# Designing a minibinder against a GSKIP domain-containing protein

The target is a GSKIP domain-containing protein from Brachycera.

Target sequence: MENNVNIHPQDEEIIDWRDEAIAIINDVKPHVSEVFISEKLESNNFHIFLNLRTLENRKCCVKVSGSGFQIAGEEYDTTDALTENPEDVFETPYALLTTISEGYVQSFASKLAERMNALA

Starting binder sequence: SEEEEVKKVREEFLELIDELAEFLLSGAKSKEELLEFLQKIMEKAKKIVEKAGEDNEKVDELLDEFQEELEEKFNKQFGSNELKKFYKKR

Structure prediction before any mutation:
């Protein structure tokens, strides 16, 4: 229904990174202690930054762009760990979290197990 | 009994979920490596159900739900509908 207009803006030449960040936040927030958009670091047409705190209580700042997901800093609102090495870029936020947070993986697995136990 | 079989299958599925968690914790995975591993997990799940017997509706429902939960959770967690095509071939 929503896609019945002639030329539709959802075929965007420019990604709204704030909307993308909100979708990512909703996907991962059950499995982290805290995740939110950095309001101190600049967002633009090319990237946005997320602050997150793992279940292990590790903090980091993540750069989100068309290239993917990269650790920018090991504290909120920081970019001092950011590199230009393409091997430091994850294709998805889940790959990043899986790498840095054992608690993320265990929480994800626990939610699947809860569902199986709820089936009679 | 059918209830005992359902319980046994559920426990085996929980072991498969543990295998998945161990796989994920063993290092960074590409999307292709993840999809291949999930295919193997689903193959194991199907074999578990085959061994449980053919006339247990609850076991069949467990398999359907296991597949659905994996597809939904991983599509949500990994940012695509790639896992929805998991059993329908890419």
């Amino acid at each position: 229904m929503e896609n019945n207009v002639n030329i539709h803006p959802q075929d965007e030449e420019i990604i709204d990174w704030r909307d993308e960040a909100i979708a990512i936040i909703n996907d991962v927030k059950p499995h982290v202690s805290e995740v939110f958009i950095s309001e101190k670091l600049e967002s633009n047409n090319f990237h946005i930054f997320l602050n997150l705190r793992t279940l292990e209580n590790r903090k980091c700042c993540v750069k989100v762009s068309g290239s993917g997901f990269q650790i920018a800093g090991e504290e909120y609102d920081t970019t001092d760990a950011l590199t230009e090495n393409p091997e430091d870029v994850f294709e998805t936020p889940y790959a990043l979290l899986t790498t840095i947070s054992e608690g993320y993986v265990q929480s994800f697995a626990s939610k699947l197990a809860e569902r199986m136990n709820a089936l009679a | 009994s059918e209830e005992e079989e359902v319980k046994k299958v559920r426990e085996e599925f929980l072991e498969l979920i543990d295998e998945l968690a161990e796989f994920l914790l063993s290092g960074a995975k590409s999307k292709e490596e993840l999809l291949e591993f999930l295919q193997k997990i689903m193959e194991k799940a199907k074999k578990i159900v085959e061994k449980a017997g053919e006339d247990n509706e609850k076991v069949d429902e467990l398999l359907d739900e296991f597949q659905e939960e994996l597809e939904e959770k991983f599509n949500k967690q990994f940012g695509s509908n790639e896992l929805k095509k998991f059993y329908k071939k890419r």

Every structure and every effect on binding described here is computed, not measured.

1. The model says that p.Ala21Val with p.Leu70Gln weakens the interface. In the starting design, our template, binder Ala21 on helix 1 grazes target Val105 and Ala109, while binder Leu70 on helix 3 just reaches target Leu112. The mutant cannot be placed confidently on the target. Valine may crowd the helix, or glutamine may bring a polar group into hydrophobic surroundings, but the pair does not separate these effects.

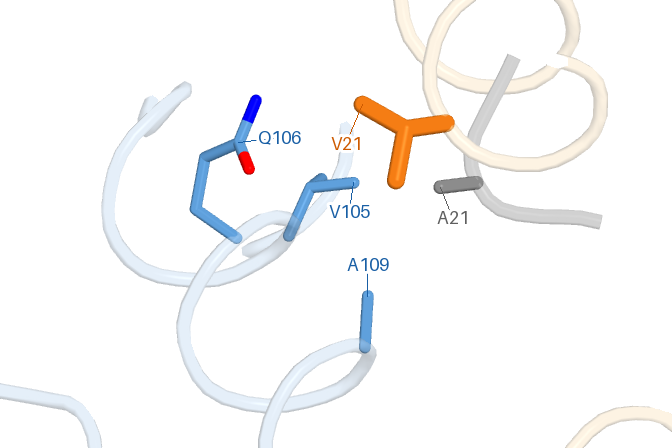
The site of p.Ala21Val, with the old side chain in gray, the new one in orange, and target Val105, Gln106 and Ala109 in blue. Here and below, any dashes link polar atoms that lie close in one sampled model; the text counts only contacts that most of the models share.

2. Introducing p.Arg10Ala is predicted to raise binding. Binder Arg10, on helix 1, lies against target Met116 and hydrogen-bonds to the backbone of Met116 and Leu119; alanine only brushes target Met116 and Ala120. The binder shifts, bringing its Val6, Ile17 and Leu62 against target Ala120, Ala113 and Met116, respectively, and losing the salt bridge from its Glu69 to target Arg115. Removing a long, charged side chain probably lets the nonpolar surfaces fit more closely. This mutant becomes the template.

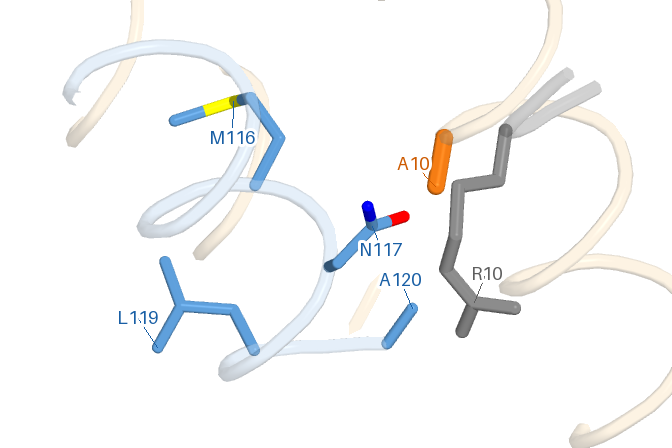
The site of p.Arg10Ala, with target Met116, Asn117, Leu119 and Ala120.

3. With p.Leu25Met, the binder likely ranks below the template. Leucine at this helix 1 position rests on target Glu102 and Val105. Methionine keeps those contacts and reaches target Gln106, and binder Glu69 regains its salt bridge to target Arg115. The contacts therefore do not explain the decline, although holding a more flexible side chain in place may carry a cost.

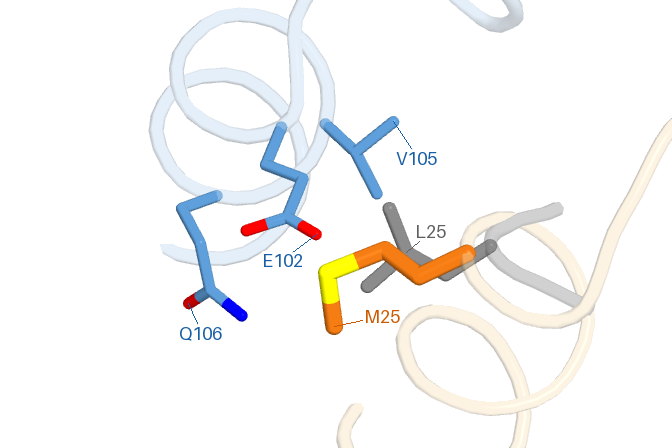
The site of p.Leu25Met, with target Glu102, Val105 and Gln106.

4. The model says that p.Ile17Leu greatly weakens the interface. Binder Ile17, on helix 1, fits against target Ala109, Leu112 and Ala113, whereas the leucine mutant has no reliable bound arrangement. These side chains are equal in size and differ in where they branch, which suggests that this patch selects for shape as well as hydrophobicity.

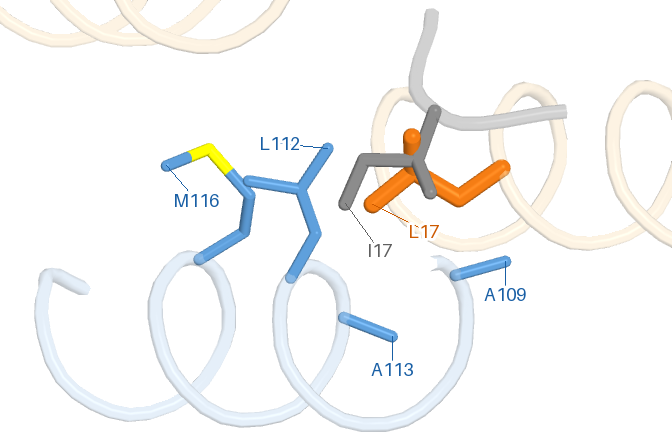
The site of p.Ile17Leu, with target Ala109, Leu112, Ala113 and Met116.

5. Introducing p.Tyr87Phe is expected to leave binding about the same. Neither ring, on binder helix 4, makes a lasting contact with the target in this comparison, so the lost hydroxyl appears to matter little. The template keeps tyrosine.

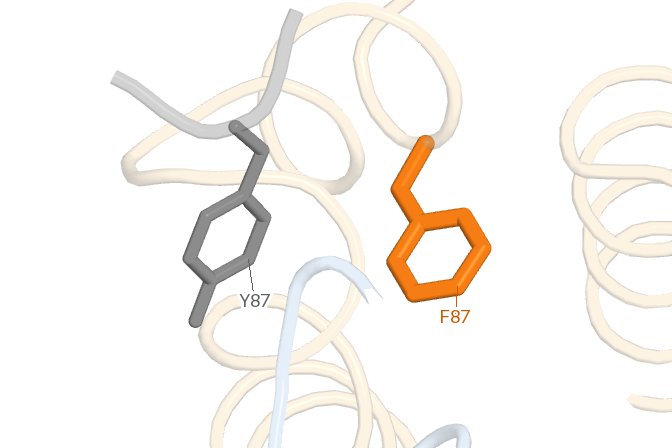
The site of p.Tyr87Phe, with the old binder overlaid on the new pose and no target residue near enough to draw.

6. With p.Leu83Val, the binder likely ranks alongside the template. This helix 4 position has no consistent target contact before or after. The pose does move: binder Glu69 pairs with target Arg115, and binder Lys73 replaces Lys76 in lying against target Tyr94. The rearrangement brings no clear benefit, and the template keeps leucine.

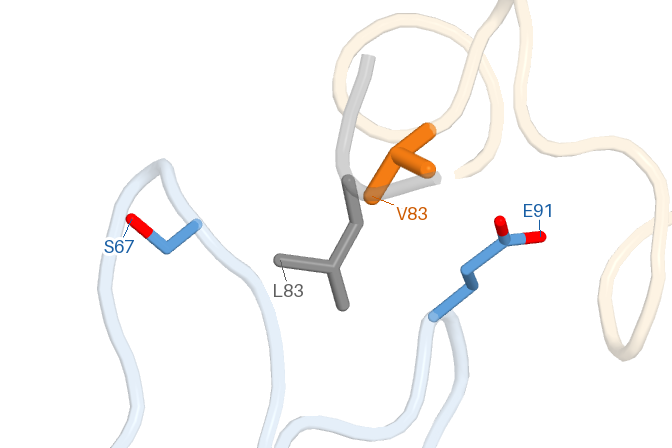
The site of p.Leu83Val, with the old binder overlaid on the new pose, and target Ser67 and Glu91.

7. The model says that p.Ile17Leu with p.Glu61Ile severely weakens the interface. In the template, Ile17 sits on target Ala109, Leu112 and Ala113, and Glu61 on helix 3 skims target Leu119. The mutant's placement is uncertain. Since p.Ile17Leu alone causes a large drop, it could account for this one, and we learn little about position 61.

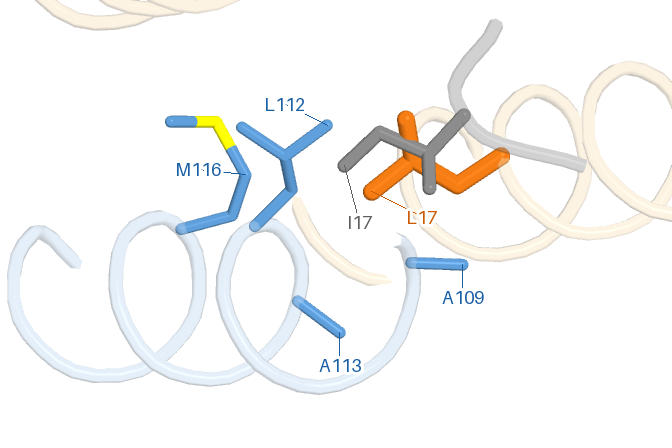
The site of p.Ile17Leu in the double mutant, with target Ala109, Leu112, Ala113 and Met116.

8. Introducing p.Leu25Gln and p.Phe66Met is predicted to lower binding sharply. Binder Leu25 contacts target Glu102 and Val105, and binder Phe66 on helix 3 leans on target Met116. No dependable complex emerges for the mutant. Making one side chain polar and exchanging a rigid ring for a flexible chain could each disturb nonpolar packing; we cannot tell which matters more.

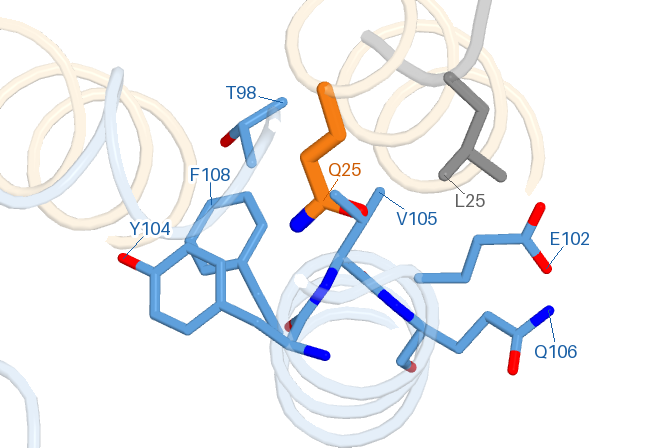
The site of p.Leu25Gln, with the mutant overlaid on the earlier pose, and target residues including Glu102, Val105 and Gln106.

9. With p.Leu24Val and p.Leu70Ser, the binder likely ranks far below the template. Binder Leu24, on helix 1, meets target Thr98 and Val105, while binder Leu70 only grazes target Leu112. With both shortened, the model cannot settle on a pose. Both polar replacements of Leu70 occur in poorer designs, so it may support the binder's own core, but neither is tested alone.

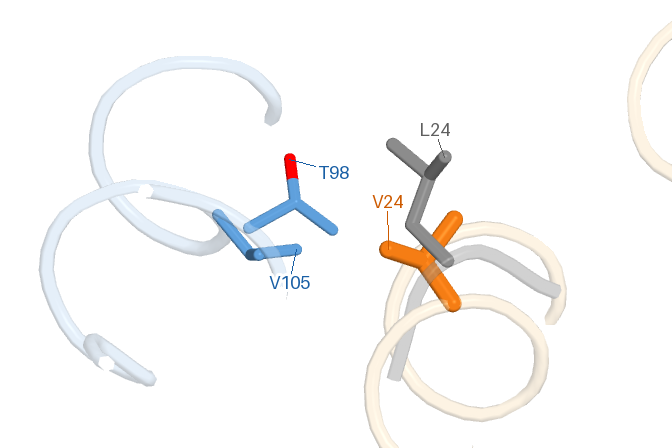
The site of p.Leu24Val, with target Thr98 and Val105.

10. The model says that p.Val6Leu with p.Ala28Arg strengthens the interface. On binder helix 1, Leu6 keeps the contact that valine makes with target Ala120. In the following binder loop, Ala28 has no stable partner, but arginine reaches target Phe90. Its long chain and flat guanidinium group suit an aromatic neighbor and plausibly extend the interface, though leucine may also contribute. Both mutations enter the template.

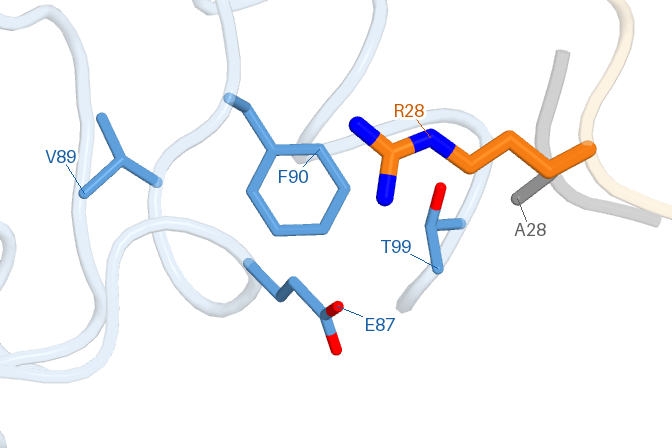
The site of p.Ala28Arg, with target Glu87, Val89, Phe90 and Thr99.

11. Introducing p.Ala21Tyr and p.Asn81Trp is expected to lower binding. Where binder Ala21 only brushes the surface, tyrosine lies across target Val105, Gln106 and Ala109. On binder helix 4, Asn81 has no regular contact, while tryptophan reaches target Ile24 and Phe69. These added contacts do not explain the result; perhaps one or both bulky rings fit only with strain.

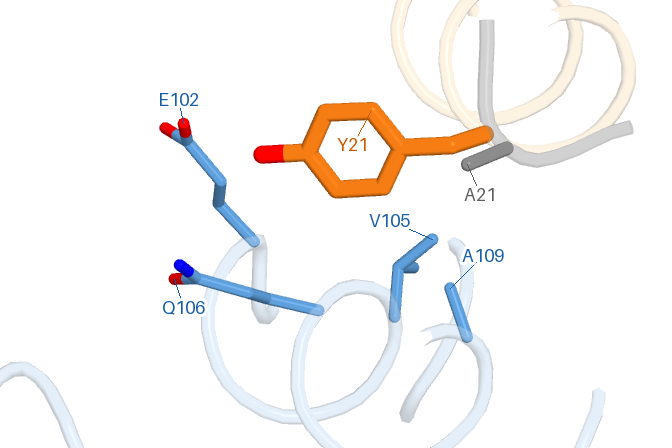
The site of p.Ala21Tyr, with target Glu102, Val105, Gln106 and Ala109.

12. With p.Leu62Trp and p.Phe86Asn, the binder likely ranks far below the template. On binder helix 3, Leu62 touches target Met116 and Leu119, whereas tryptophan touches Leu119 and Ala120. The binder shifts, gaining hydrogen bonds to target Thr98 and a contact with Phe108, but its Leu6 leaves target Ala120. Binder position 86, on helix 4, has no persistent target contact in either form. Tryptophan may be too bulky, or asparagine may destabilize the binder's fold.

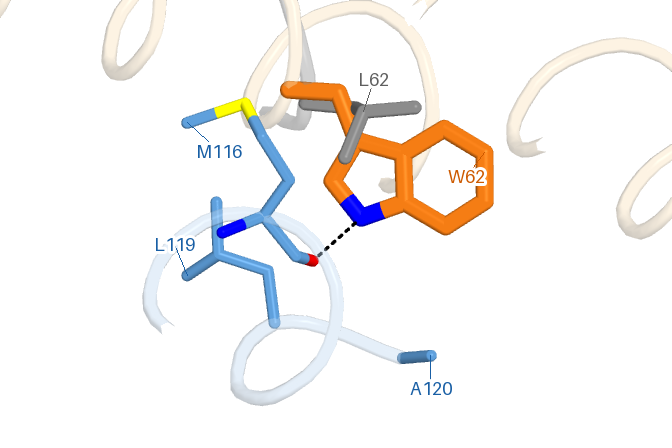
The site of p.Leu62Trp, with the old binder overlaid on the new pose, and target Met116, Leu119 and Ala120.

13. The model says that p.Asp55Gly with p.Leu62Met greatly strengthens the interface. Binder Leu62 rests on target Met116 and Leu119; methionine contacts Leu119 and Ala120. Binder Phe13, Leu14 and Leu20 also gain contacts with target Met116, Asn117 and Phe108, respectively. Methionine reaches the same residues as tryptophan, so any advantage may lie in its slim, adaptable shape. Binder loop position 55 has no lasting target contact either way, yet glycine could help the helices settle. Both mutations join the template, and neither can be credited alone.

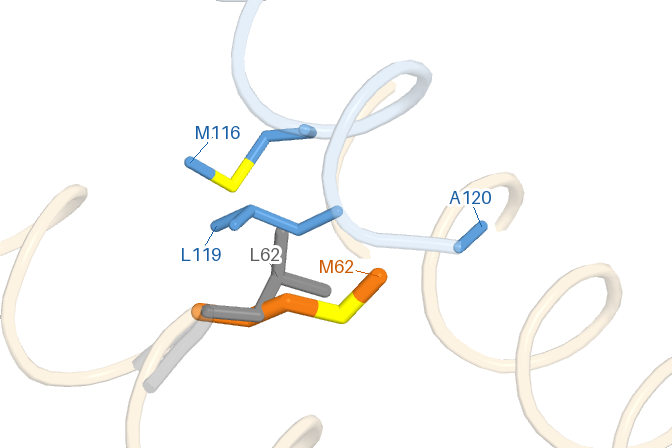
The site of p.Leu62Met, with the old binder overlaid on the new pose, and target Met116, Leu119 and Ala120.

14. Introducing p.Lys73Phe is predicted to raise binding. Binder Lys73, on helix 3, hydrogen-bonds to target Thr98 and lies against Phe108; phenylalanine keeps only the latter contact. Binder Leu20 loses its packing against target Phe108, as does binder Gln77 against target Ala95 and Thr98. An aromatic partner for target Phe108 apparently outweighs these losses. The mutation is carried forward.

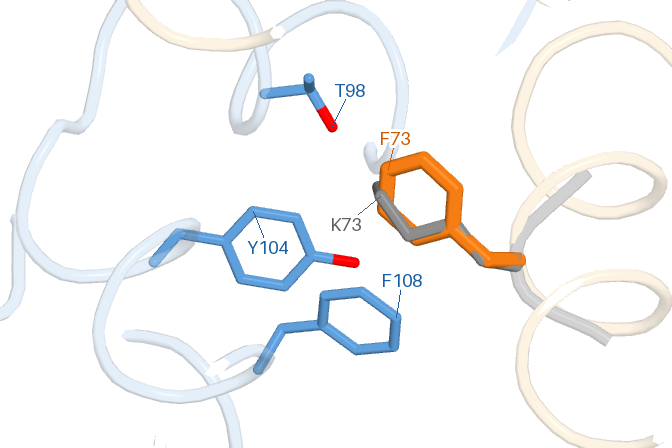
The site of p.Lys73Phe, with target Thr98, Tyr104 and Phe108.

15. With p.Glu61Gln and p.Phe66Leu, the binder likely ranks below the template. Binder Glu61 rests on target Leu119, a contact that glutamine loses. Binder Phe66 covers target Leu112 and Met116, while leucine meets Arg115 instead. The shifted binder gains other contacts with target Met116 and Thr99, but its Leu6, Leu14 and Arg28 lose those with target Ala120, Asn117 and Glu87, respectively. The ring may help hold helix 3 in position, although its role is not isolated.

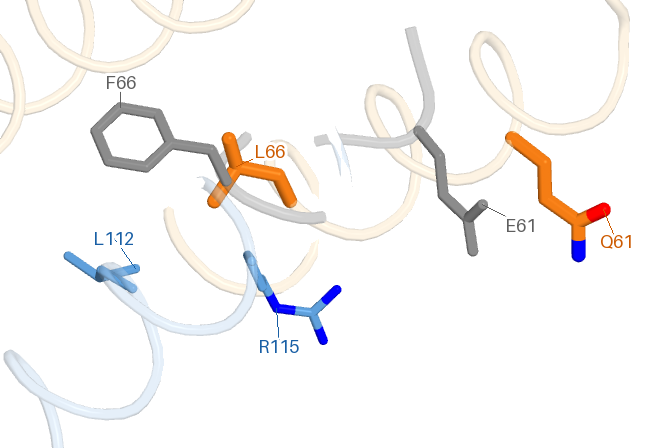
The sites of p.Phe66Leu and p.Glu61Gln, with the old binder overlaid on the new pose, and target Leu112 and Arg115.

16. The model says that p.Glu61Val with p.Glu69Asp leaves the interface about as strong as before. Binder Val61 keeps the contact with target Leu119. Binder Asp69, also on helix 3, preserves the contact with target Leu112 and the salt bridge to Arg115, against which it now packs as well. Binder Leu20 regains target Phe108, while binder Phe66 and Tyr87 lose target Leu112 and Ile24, respectively. The changes seem to balance, and the template stays as it is.

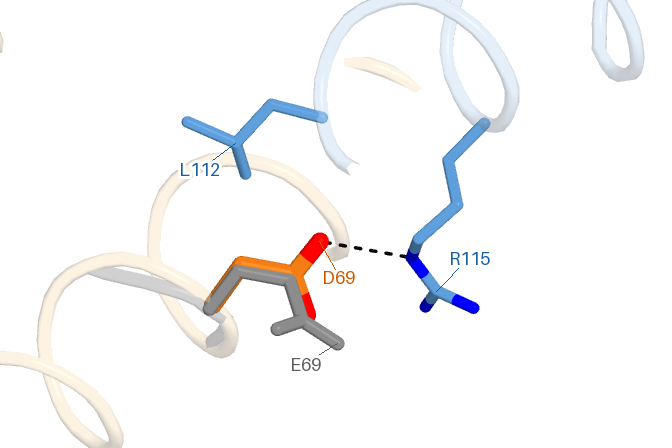
The site of p.Glu69Asp, with target Leu112 and Arg115.

The best design is the template from round 14, carrying p.Val6Leu, p.Arg10Ala, p.Ala28Arg, p.Asp55Gly, p.Leu62Met and p.Lys73Phe. It is predicted to bind far better than the starting design, and its interface is modelled with confidence.

Final binder sequence: SEEEELKKVAEEFLELIDELAEFLLSGRKSKEELLEFLQKIMEKAKKIVEKAGEGNEKVDEMLDEFQEELEEFFNKQFGSNELKKFYKKR

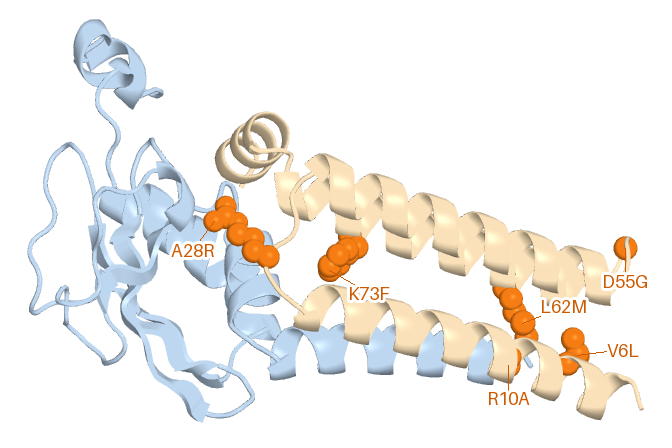
The final complex, with the target in pale blue, the binder in pale orange, and side chains that differ from the start as orange spheres.

The predictions favor a binder whose helices 1 and 3 fit closely along the target's nonpolar face, from Val105 to Ala120. On binder helix 1, this means a small residue at position 10, isoleucine at 17 against target Ala109, Leu112 and Ala113, and leucines at 24 and 25 beside target Val105. On helix 3, it means phenylalanine at 73 against target Phe108 and, judging from paired mutations, flexible methionine at 62 and an aromatic ring at 66 near target Met116.

Polar contacts border this face in the favored design. Binder Arg28 lies on target Phe90 and hydrogen-bonds to the backbone of Glu87 and Val89, while binder Lys76 and Gln77 use their backbones to bond to target Thr92. An acidic residue at binder position 69 pairs with target Arg115.

The predictions argue against arginine at binder position 10, leucine at 17 and methionine at 25. More tentatively, because the evidence comes from pairs, they disfavor larger residues at 21, tryptophan at 62 and polar residues at 70. Overall, they appear to reward a well-fitting shape more than added contacts.